Editing a minibinder against a HIT family protein

A tryptophan sits on a strand of the target, a HIT family protein from Pseudomonadota, offering both a broad ring to lean against and an NH group for hydrogen bonding. Around it lie leucines and tyrosines, with charged residues farther out. The binder is an 85-residue minibinder. Everything said here about structures and binding comes from computed predictions, not measurements.

The target sequence is: MNETIVKFGYPDTLLGEYDHWVVLLRPGQITAGCMVLACKEEAERLPDVSAEAYGELPRVTGDLEAALSSSFEPQKMNYILLMMVDKYVHWHVIPRYDSPREMGGVTFEDSGWPRYPALSDAATLSDAQFLELHNLLRANWPEA

The starting design is: GDEEIEKEYEAIFEEIKEMVLEILKEEGISEKKKFNVLVVASNSFAVESADNLEDALSKLRRLLKELSKKGKITLVSIAPDFKNQ

This is the structural model for those sequences.
């Protein structure tokens, strides 16, 4: 696994693993169910990602969106790729909500709705709350 | 038909443009940097490099129109190309 994937807590944060991608539960929960969609390839630019990897993406995004729909019913999905600090291709996957969601004693809000997400305003979860969120999304993840 | 699909993707394009402009402003990223554009559909994809944001948005608009005829659009991205500056 490349260093970007390891930095986002692989394997402990892993939600789904594919031939060319991993989906990780994002440590900072900007909105409920935020994930990292990371390429396994050591590609630093979008043109450097293989055609095979791009061909797999519809299945990967379909699966993660199904898990989010079952768990939280978001209104929209935002995929944000900046790569300012972490150099290998990855997206921040940010589900968007028009009203709060509850899980594990945490109230999750989307303070940026209906505008762009509040990227610097992430919920801090306890280890137990993070594990509960991970377990929920894993349980709702489509079977391979 | 095709006219309804084009209206849908034109609305999606305008929403993406507004969001990209707001994010670039918030993050302090220049519109004059080089960008890459990605459009992924159910059975095809396209990646194109762009010389600046205006070029990237023009390419995105064209690619959305072209690839939506081949399948459902599943992911769209515009990203600065810090490596190729």
């Amino acid at each position: 696994m490349n260093e970007t994937i390891v930095k986002f807590g692989y394997p402990d944060t892993l939600l789904g693993e594919y031939d060319h991608w991993v989906v990780l539960l994002r440590p900072g929960q900007i909105t409920a169910g935020c994930m990292v969609l990371a390429c396994k390839e050591e590609a630093e630019r979008l043109p450097d990602v293989s055609a095979e990897a791009y061909g797999e993406l519809p299945r990967v995004t379909g699966d993660l969106e199904a898990a989010l729909s079952s768990s939280f019913e978001p209104q929209k999905m935002n995929y944000i790729l900046l790569m300012m600090v972490d150099k290998y291709v990855h997206w921040h996957v940010i589900p968007r909500y028009d009203s709060p969601r509850e899980m594990g004693g945490v109230t999750f809000e989307d303070s940026g709705w209906p505008r762009y997400p509040a990227l610097s305003d992430a919920a801090t979860l306890s280890d137990a709350q993070f594990l509960e969120l991970h377990n929920l999304l894993r349980a709702n993840w489509p079977e391979a | 038909g095709d006219e309804e699909i084009e209206k849908e993707y034109e609305a999606i394009f305008e929403e993406i443009k507004e969001m990209v402009l707001e994010i670039l402003k918030e993050e302090g990223i220049s519109e004059k940097k080089k960008f890459n554009v990605l459009v992924v559909a159910s059975n095809s994809f396209a990646v194109e490099s762009a010389d600046n944001l205006e070029d990237a948005l023009s390419k995105l608009r064209r690619l959305l129109k072209e690839l939506s005829k081949k399948g459902k659009i599943t992911l769209v991205s515009i990203a600065p190309d810090f490596k190729n500056q």

That tryptophan is the target's W91. The binder's strands cover it and the target's L46, Y54 and Y79. The binder's first helix runs past the target's K76 and Y116, and its tail reaches the target's E44, R45 and M84. Every round edits the binder, starting from the best design so far, and is judged against that design.

Round 1 tries S42L, which comes out far behind in the prediction. The binder's S42 lies in a loop and only grazes the target's P58. With leucine there, the binder cannot be placed reliably. The loop may need a small or polar residue, though so faint a contact explains little.

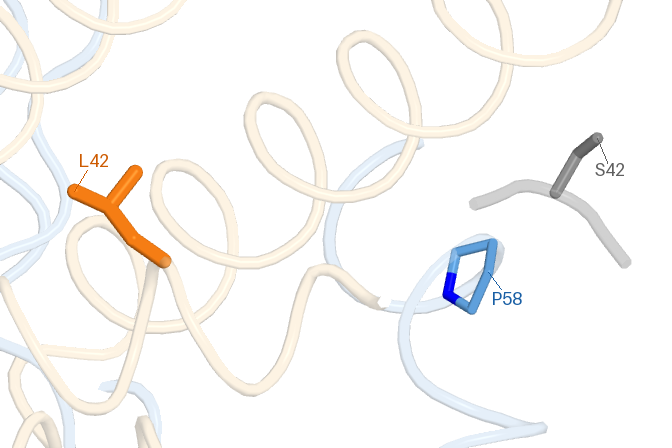
S42L near the target's P58, with the variant laid onto the earlier design's pose, the old side chain gray, the new one orange and target residues blue. The close-ups each come from a single predicted structure, whose polar contacts are dashed; the text follows the consensus of the predictions, so the two can differ.

In round 2, V47P and F82W together are predicted to diminish binding sharply. The binder's V47, on the second strand, rests against the target's L46, P47 and Y54, while its F82, in the tail, meets the target's M84. No dependable pose remains. Proline lacks the backbone NH used in strand pairing, and tryptophan needs more room than phenylalanine, so either could be responsible.

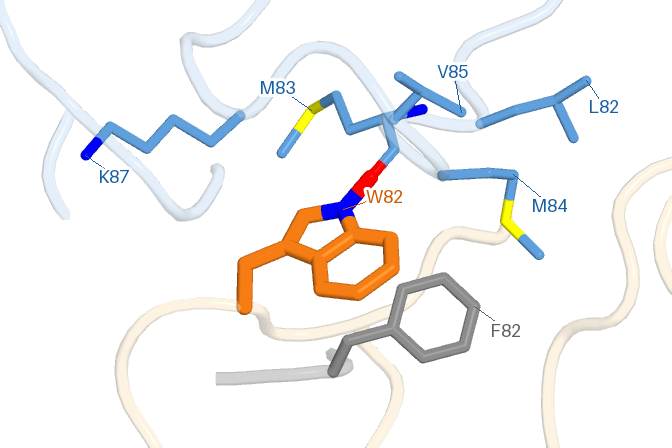
F82W with the target's L82, M83, M84, V85 and K87.

Round 3 combines L75M with D81E and falls far behind in the prediction. The binder's L75, on the third strand, nestles against the target's Y79 and W91, and the binder's D81 forms a salt bridge with the target's R45. Both edits keep the general chemistry but change shape and reach. The variant's placement is uncertain, and the two effects cannot be separated.

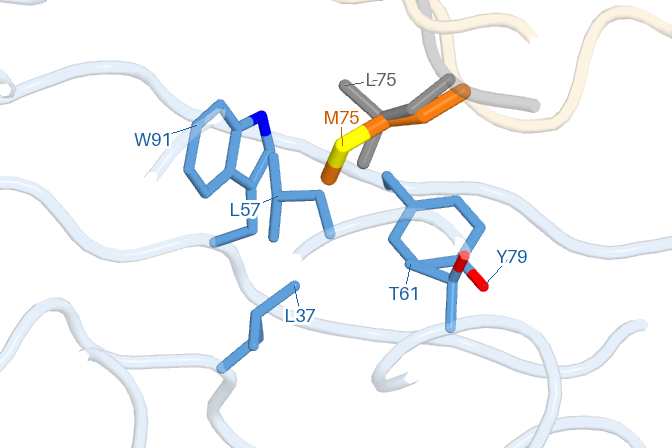
L75M among the target's L37, L57, T61, Y79 and W91.

E15A, in round 4, comes out behind in the prediction. The binder's E15, on the first helix, pairs with the positive charge of the target's K76. Alanine holds no lasting contact, and a new touch between the binder's I23 and the target's L82 evidently does not compensate. The salt bridge seems to matter.

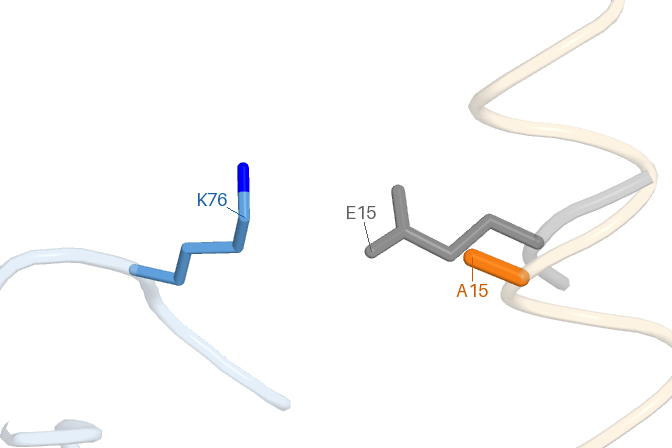
E15A beside the target's K76.

Round 5 brings I23V and N84Y, a pair predicted to diminish binding. On the first helix, the binder's I23 leans against the target's Y116, whereas the shorter valine only brushes Y116 and the target's L82. The binder's N84 is in faint contact with the target's R45, and tyrosine finds no regular partner. Looser helix packing is a plausible cause, but neither edit is tested alone.

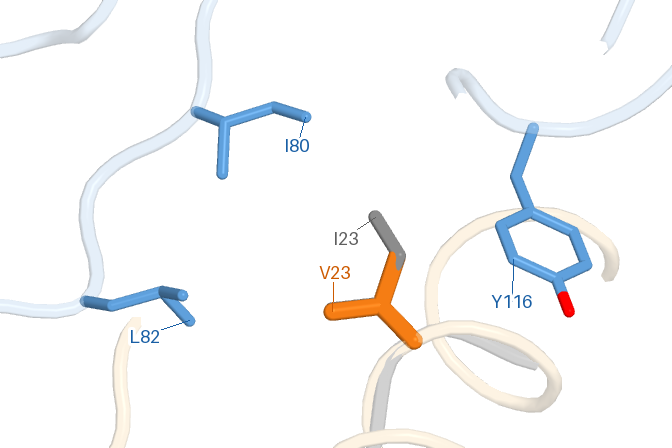
I23V with the target's I80, L82 and Y116.

Round 6 makes D81A, and the design comes out far behind in the prediction. Alanine removes the carboxylate with which the binder's tail holds the target's R45, and the complex has no convincing arrangement. This suggests the salt bridge is an anchor. Whether glutamate could serve stays open, since D81E came with another edit.

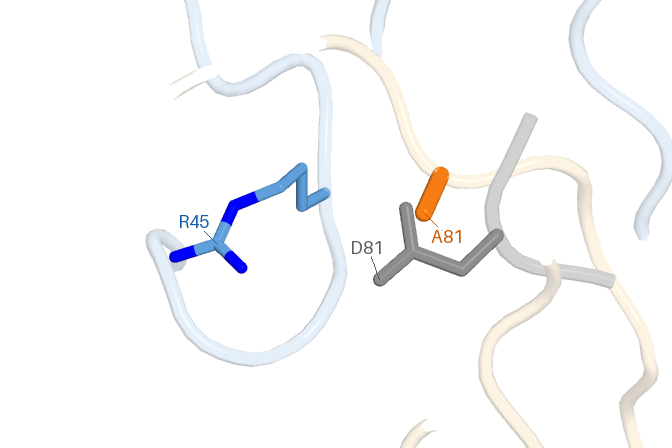
D81A next to the target's R45.

K83R, the edit in round 7, is predicted to diminish binding. The binder's K83 lies along the target's E44 and R45 and forms a salt bridge with E44. Arginine bridges to the target's D48 instead, bringing its positive charge close to that of R45. The binder's M19 also loses the target's N78. Keeping the charge is apparently not enough when it lands somewhere else.

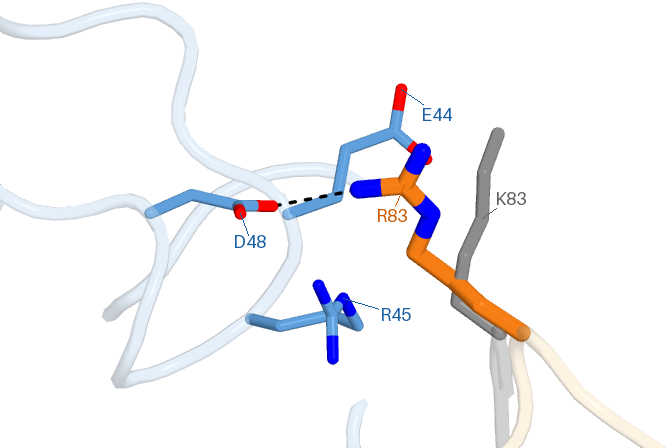
K83R among the target's E44, R45 and D48.

With K83Q in round 8, predicted binding drops steeply. Glutamine is long and polar but neutral, so it cannot keep the salt bridge to the target's E44, and the binder's position becomes uncertain. Together, the two substitutions suggest that this spot needs a positive charge and that lysine places it better than arginine.

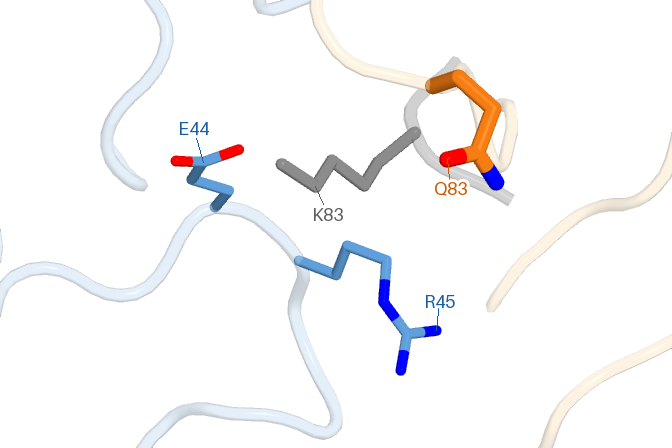
K83Q near the target's E44 and R45.

Round 9 tests F45V, which ends up far behind in the prediction. The binder's F45, on the second strand, lays its ring against A51 and Y54 of a target helix. The valine variant yields no trustworthy pose. Valine suits strands well, but is probably too short to cover this patch.

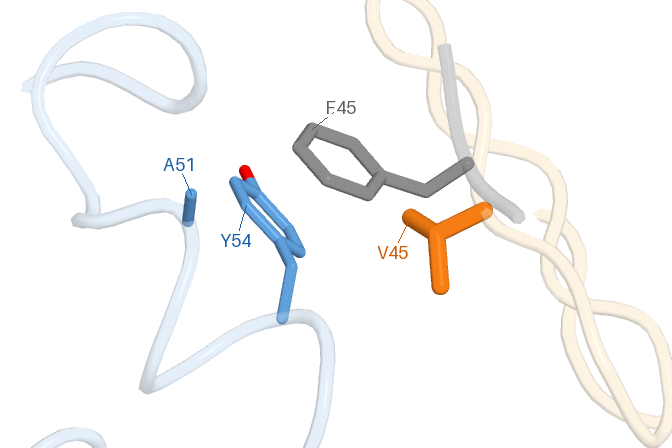
F45V facing the target's A51 and Y54.

Round 10 pairs F45Y with I78V and comes out ahead in the prediction, so both edits are carried forward. The binder's Y45 keeps a ring against the target's A51 and Y54. On the third strand, the binder's I78 only skims the target's L81, and valine has no consistent contact. The binder's I23 also loses the target's Y116. These contacts do not explain the gain, and neither edit can claim it alone, but tyrosine is clearly accommodated.

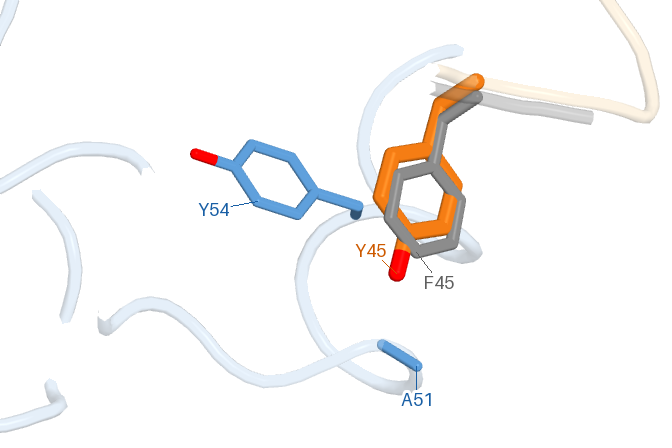
F45Y facing the target's A51 and Y54.

In round 11, M19A is predicted to diminish binding. The binder's M19 extends from the first helix to the target's N78. Alanine falls short of the target, and the binder's I23 loses a contact it now has with the target's I80. Methionine's long, flexible side chain probably fills the gap and helps seat the helix.

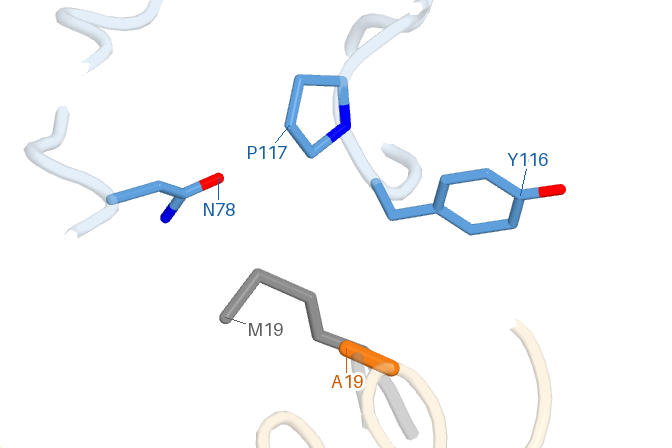
M19A with the target's N78, Y116 and P117.

L67K, in round 12, is predicted to boost binding greatly and joins the best design so far. Position 67 is on the binder's second helix, where neither leucine nor lysine keeps contact with the target. The only interface change is that the binder's S77 stops packing against the target's W91, which hardly explains a gain. Lysine may suit the binder's own fold or surface better, but that is conjecture.

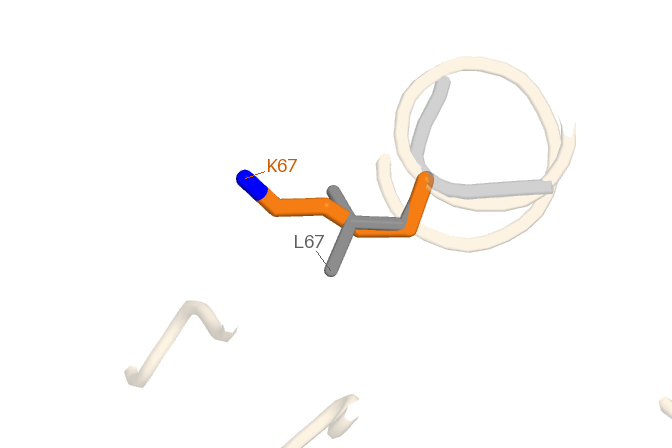
L67K, with no target residue close enough to be drawn.

Round 13 introduces E15G, which comes out far behind in the prediction. As with alanine, the salt bridge to the target's K76 disappears, and the binder's S77 settling back against the target's W91 does not make up for it. Glycine also tends to loosen helices, which may add to the cost.

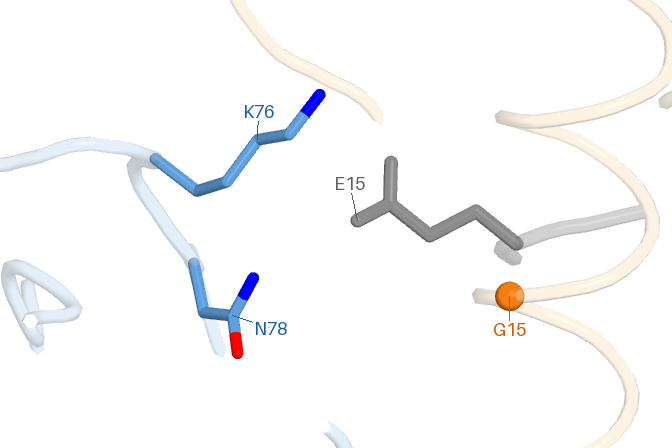
E15G near the target's K76 and N78.

Round 14 combines I5L and L63M, and the prediction is about level, so neither is kept. These positions lie on the binder's first and second helices and have no persistent contact with the target before or after. Exchanging similar hydrophobic residues here seems to matter little.

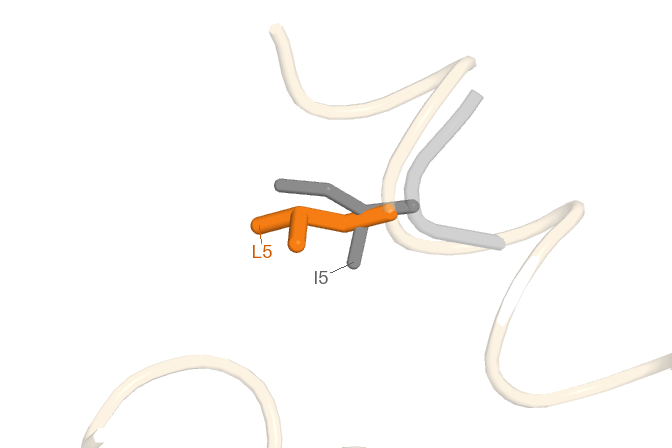
I5L, with no target residue near enough to be shown.

E18G, in round 15, leaves predicted binding essentially unchanged and is not carried forward. In the best design so far, the binder's E18, on the first helix, forms a salt bridge with the target's R115, which glycine gives up. Compare E15G: the same substitution on the same helix suggests that salt bridges can differ greatly in worth.

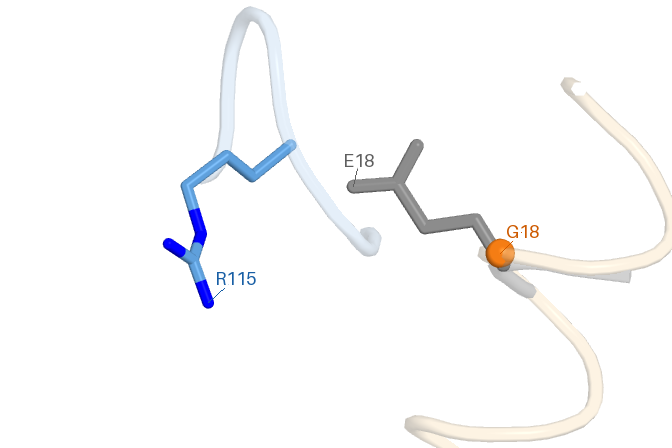
E18G beside the target's R115.

Round 16 makes N36Q, which comes out ahead in the prediction and is kept. On the first strand, the binder's N36 touches the target's L46 and P47. Glutamine, one carbon longer, still rests against L46 and now hydrogen bonds to its backbone. The binder's S49 gains a hydrogen bond to the target's R45, while the bridge from the binder's E18 to the target's R115 lapses. The extra reach probably lets the amide find a partner that asparagine misses.

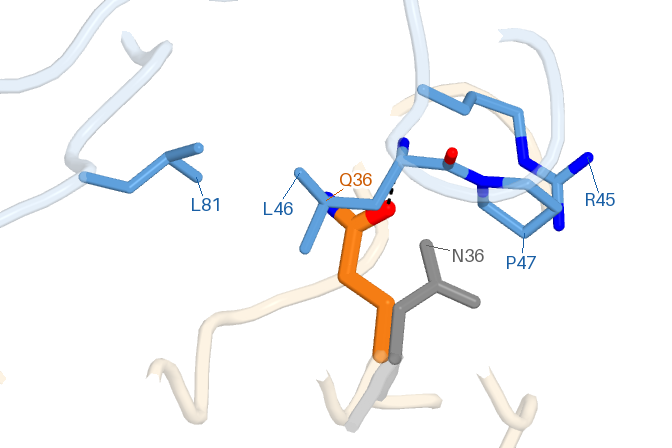
N36Q among the target's R45, L46, P47 and L81.

In round 17, E22K is predicted to diminish binding. The binder's E22, on the first helix, both lies against the target's Y116 and hydrogen bonds to it. Lysine keeps the packing but loses the bond, likely because it cannot accept one from the tyrosine hydroxyl. The binder's E18 regains the target's R115 and its V40 reaches the target's L57, without offsetting the loss.

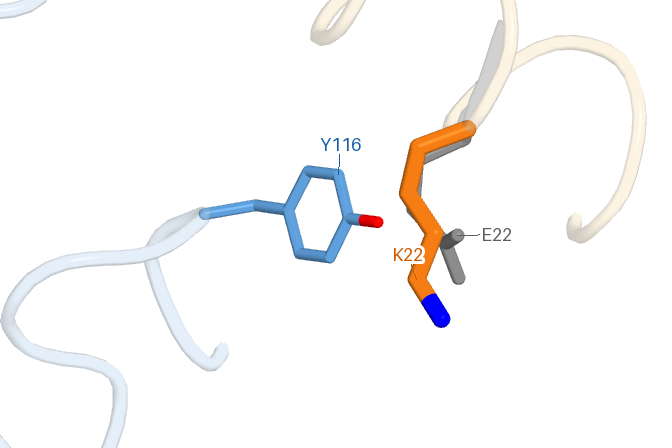
E22K against the target's Y116.

T74V and F82Y, in round 18, come out far behind in the prediction. On the third strand, the binder's T74 lightly touches the target's P58, T61 and E65, and valine sits more firmly against P58 and T61. The binder's Y82 meets the target's M84 as phenylalanine did. The binder's V40 gains the target's L57, while its E27 loses M84. These contacts do not account for so large a drop, and either edit could be the cause.

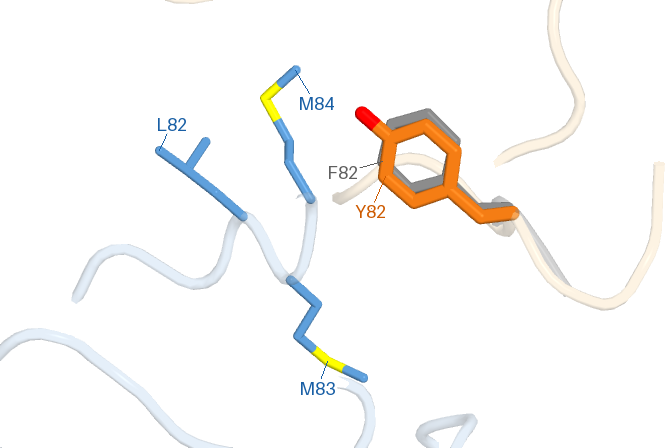
F82Y with the target's L82, M83 and M84.

Round 19 tries Q36A, which is predicted to diminish binding substantially. Alanine touches the target's L46 and P47 but cannot make the backbone hydrogen bond, and the binder's S49 and N84 both lose the target's R45. The binder's E27 shifts from the target's M84 to L82, and the binder's S77 and A79 gain packing with the target's W91 and L81. That added packing apparently cannot replace the polar contacts.

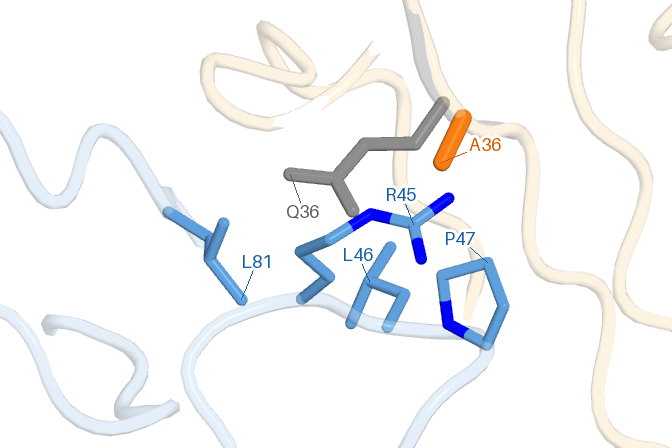
Q36A among the target's R45, L46, P47 and L81.

The best design overall is the one from round 16, carrying N36Q, F45Y, L67K and I78V. It comes out far ahead of the starting design in the prediction, and its interface is modelled with confidence.

Its sequence is: GDEEIEKEYEAIFEEIKEMVLEILKEEGISEKKKFQVLVVASNSYAVESADNLEDALSKLRRLLKEKSKKGKITLVSVAPDFKNQ

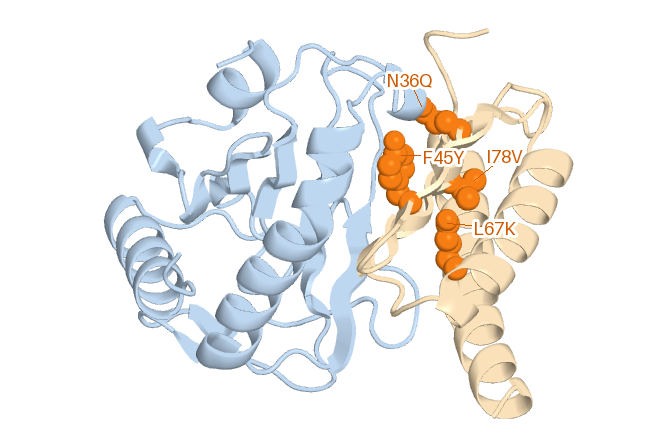
The whole final complex, with the target pale blue, the binder pale orange and side chains that differ from the start as orange spheres.

The predictions favor a hydrophobic centre with precisely placed polar contacts around it. Binder position 45 wants an aromatic ring against the target's A51 and Y54. The binder's L38, V47 and L75 cover the target's L46, P47, Y54, Y79 and W91, and its S77 hydrogen bonds to W91, though none of these is tested alone. At binder position 36, glutamine is favored, reaching the backbone of the target's L46.

Along the binder's first helix, the predictions favor glutamate at 15 for the target's K76, a long hydrophobic side chain at 19, and a hydrogen bond acceptor at 22 for the target's Y116. In the binder's tail they favor aspartate at 81 for the target's R45 and lysine at 83 for the target's E44. Away from the interface, lysine is preferred to leucine at binder position 67.

The changes to avoid, on these predictions, are shrinking the binder's side chains at 15, 19, 36 or 45, removing the charges at 81 and 83, and placing arginine at 83, lysine at 22 or leucine at 42. The target's R115, by contrast, appears able to go without a partner at binder position 18.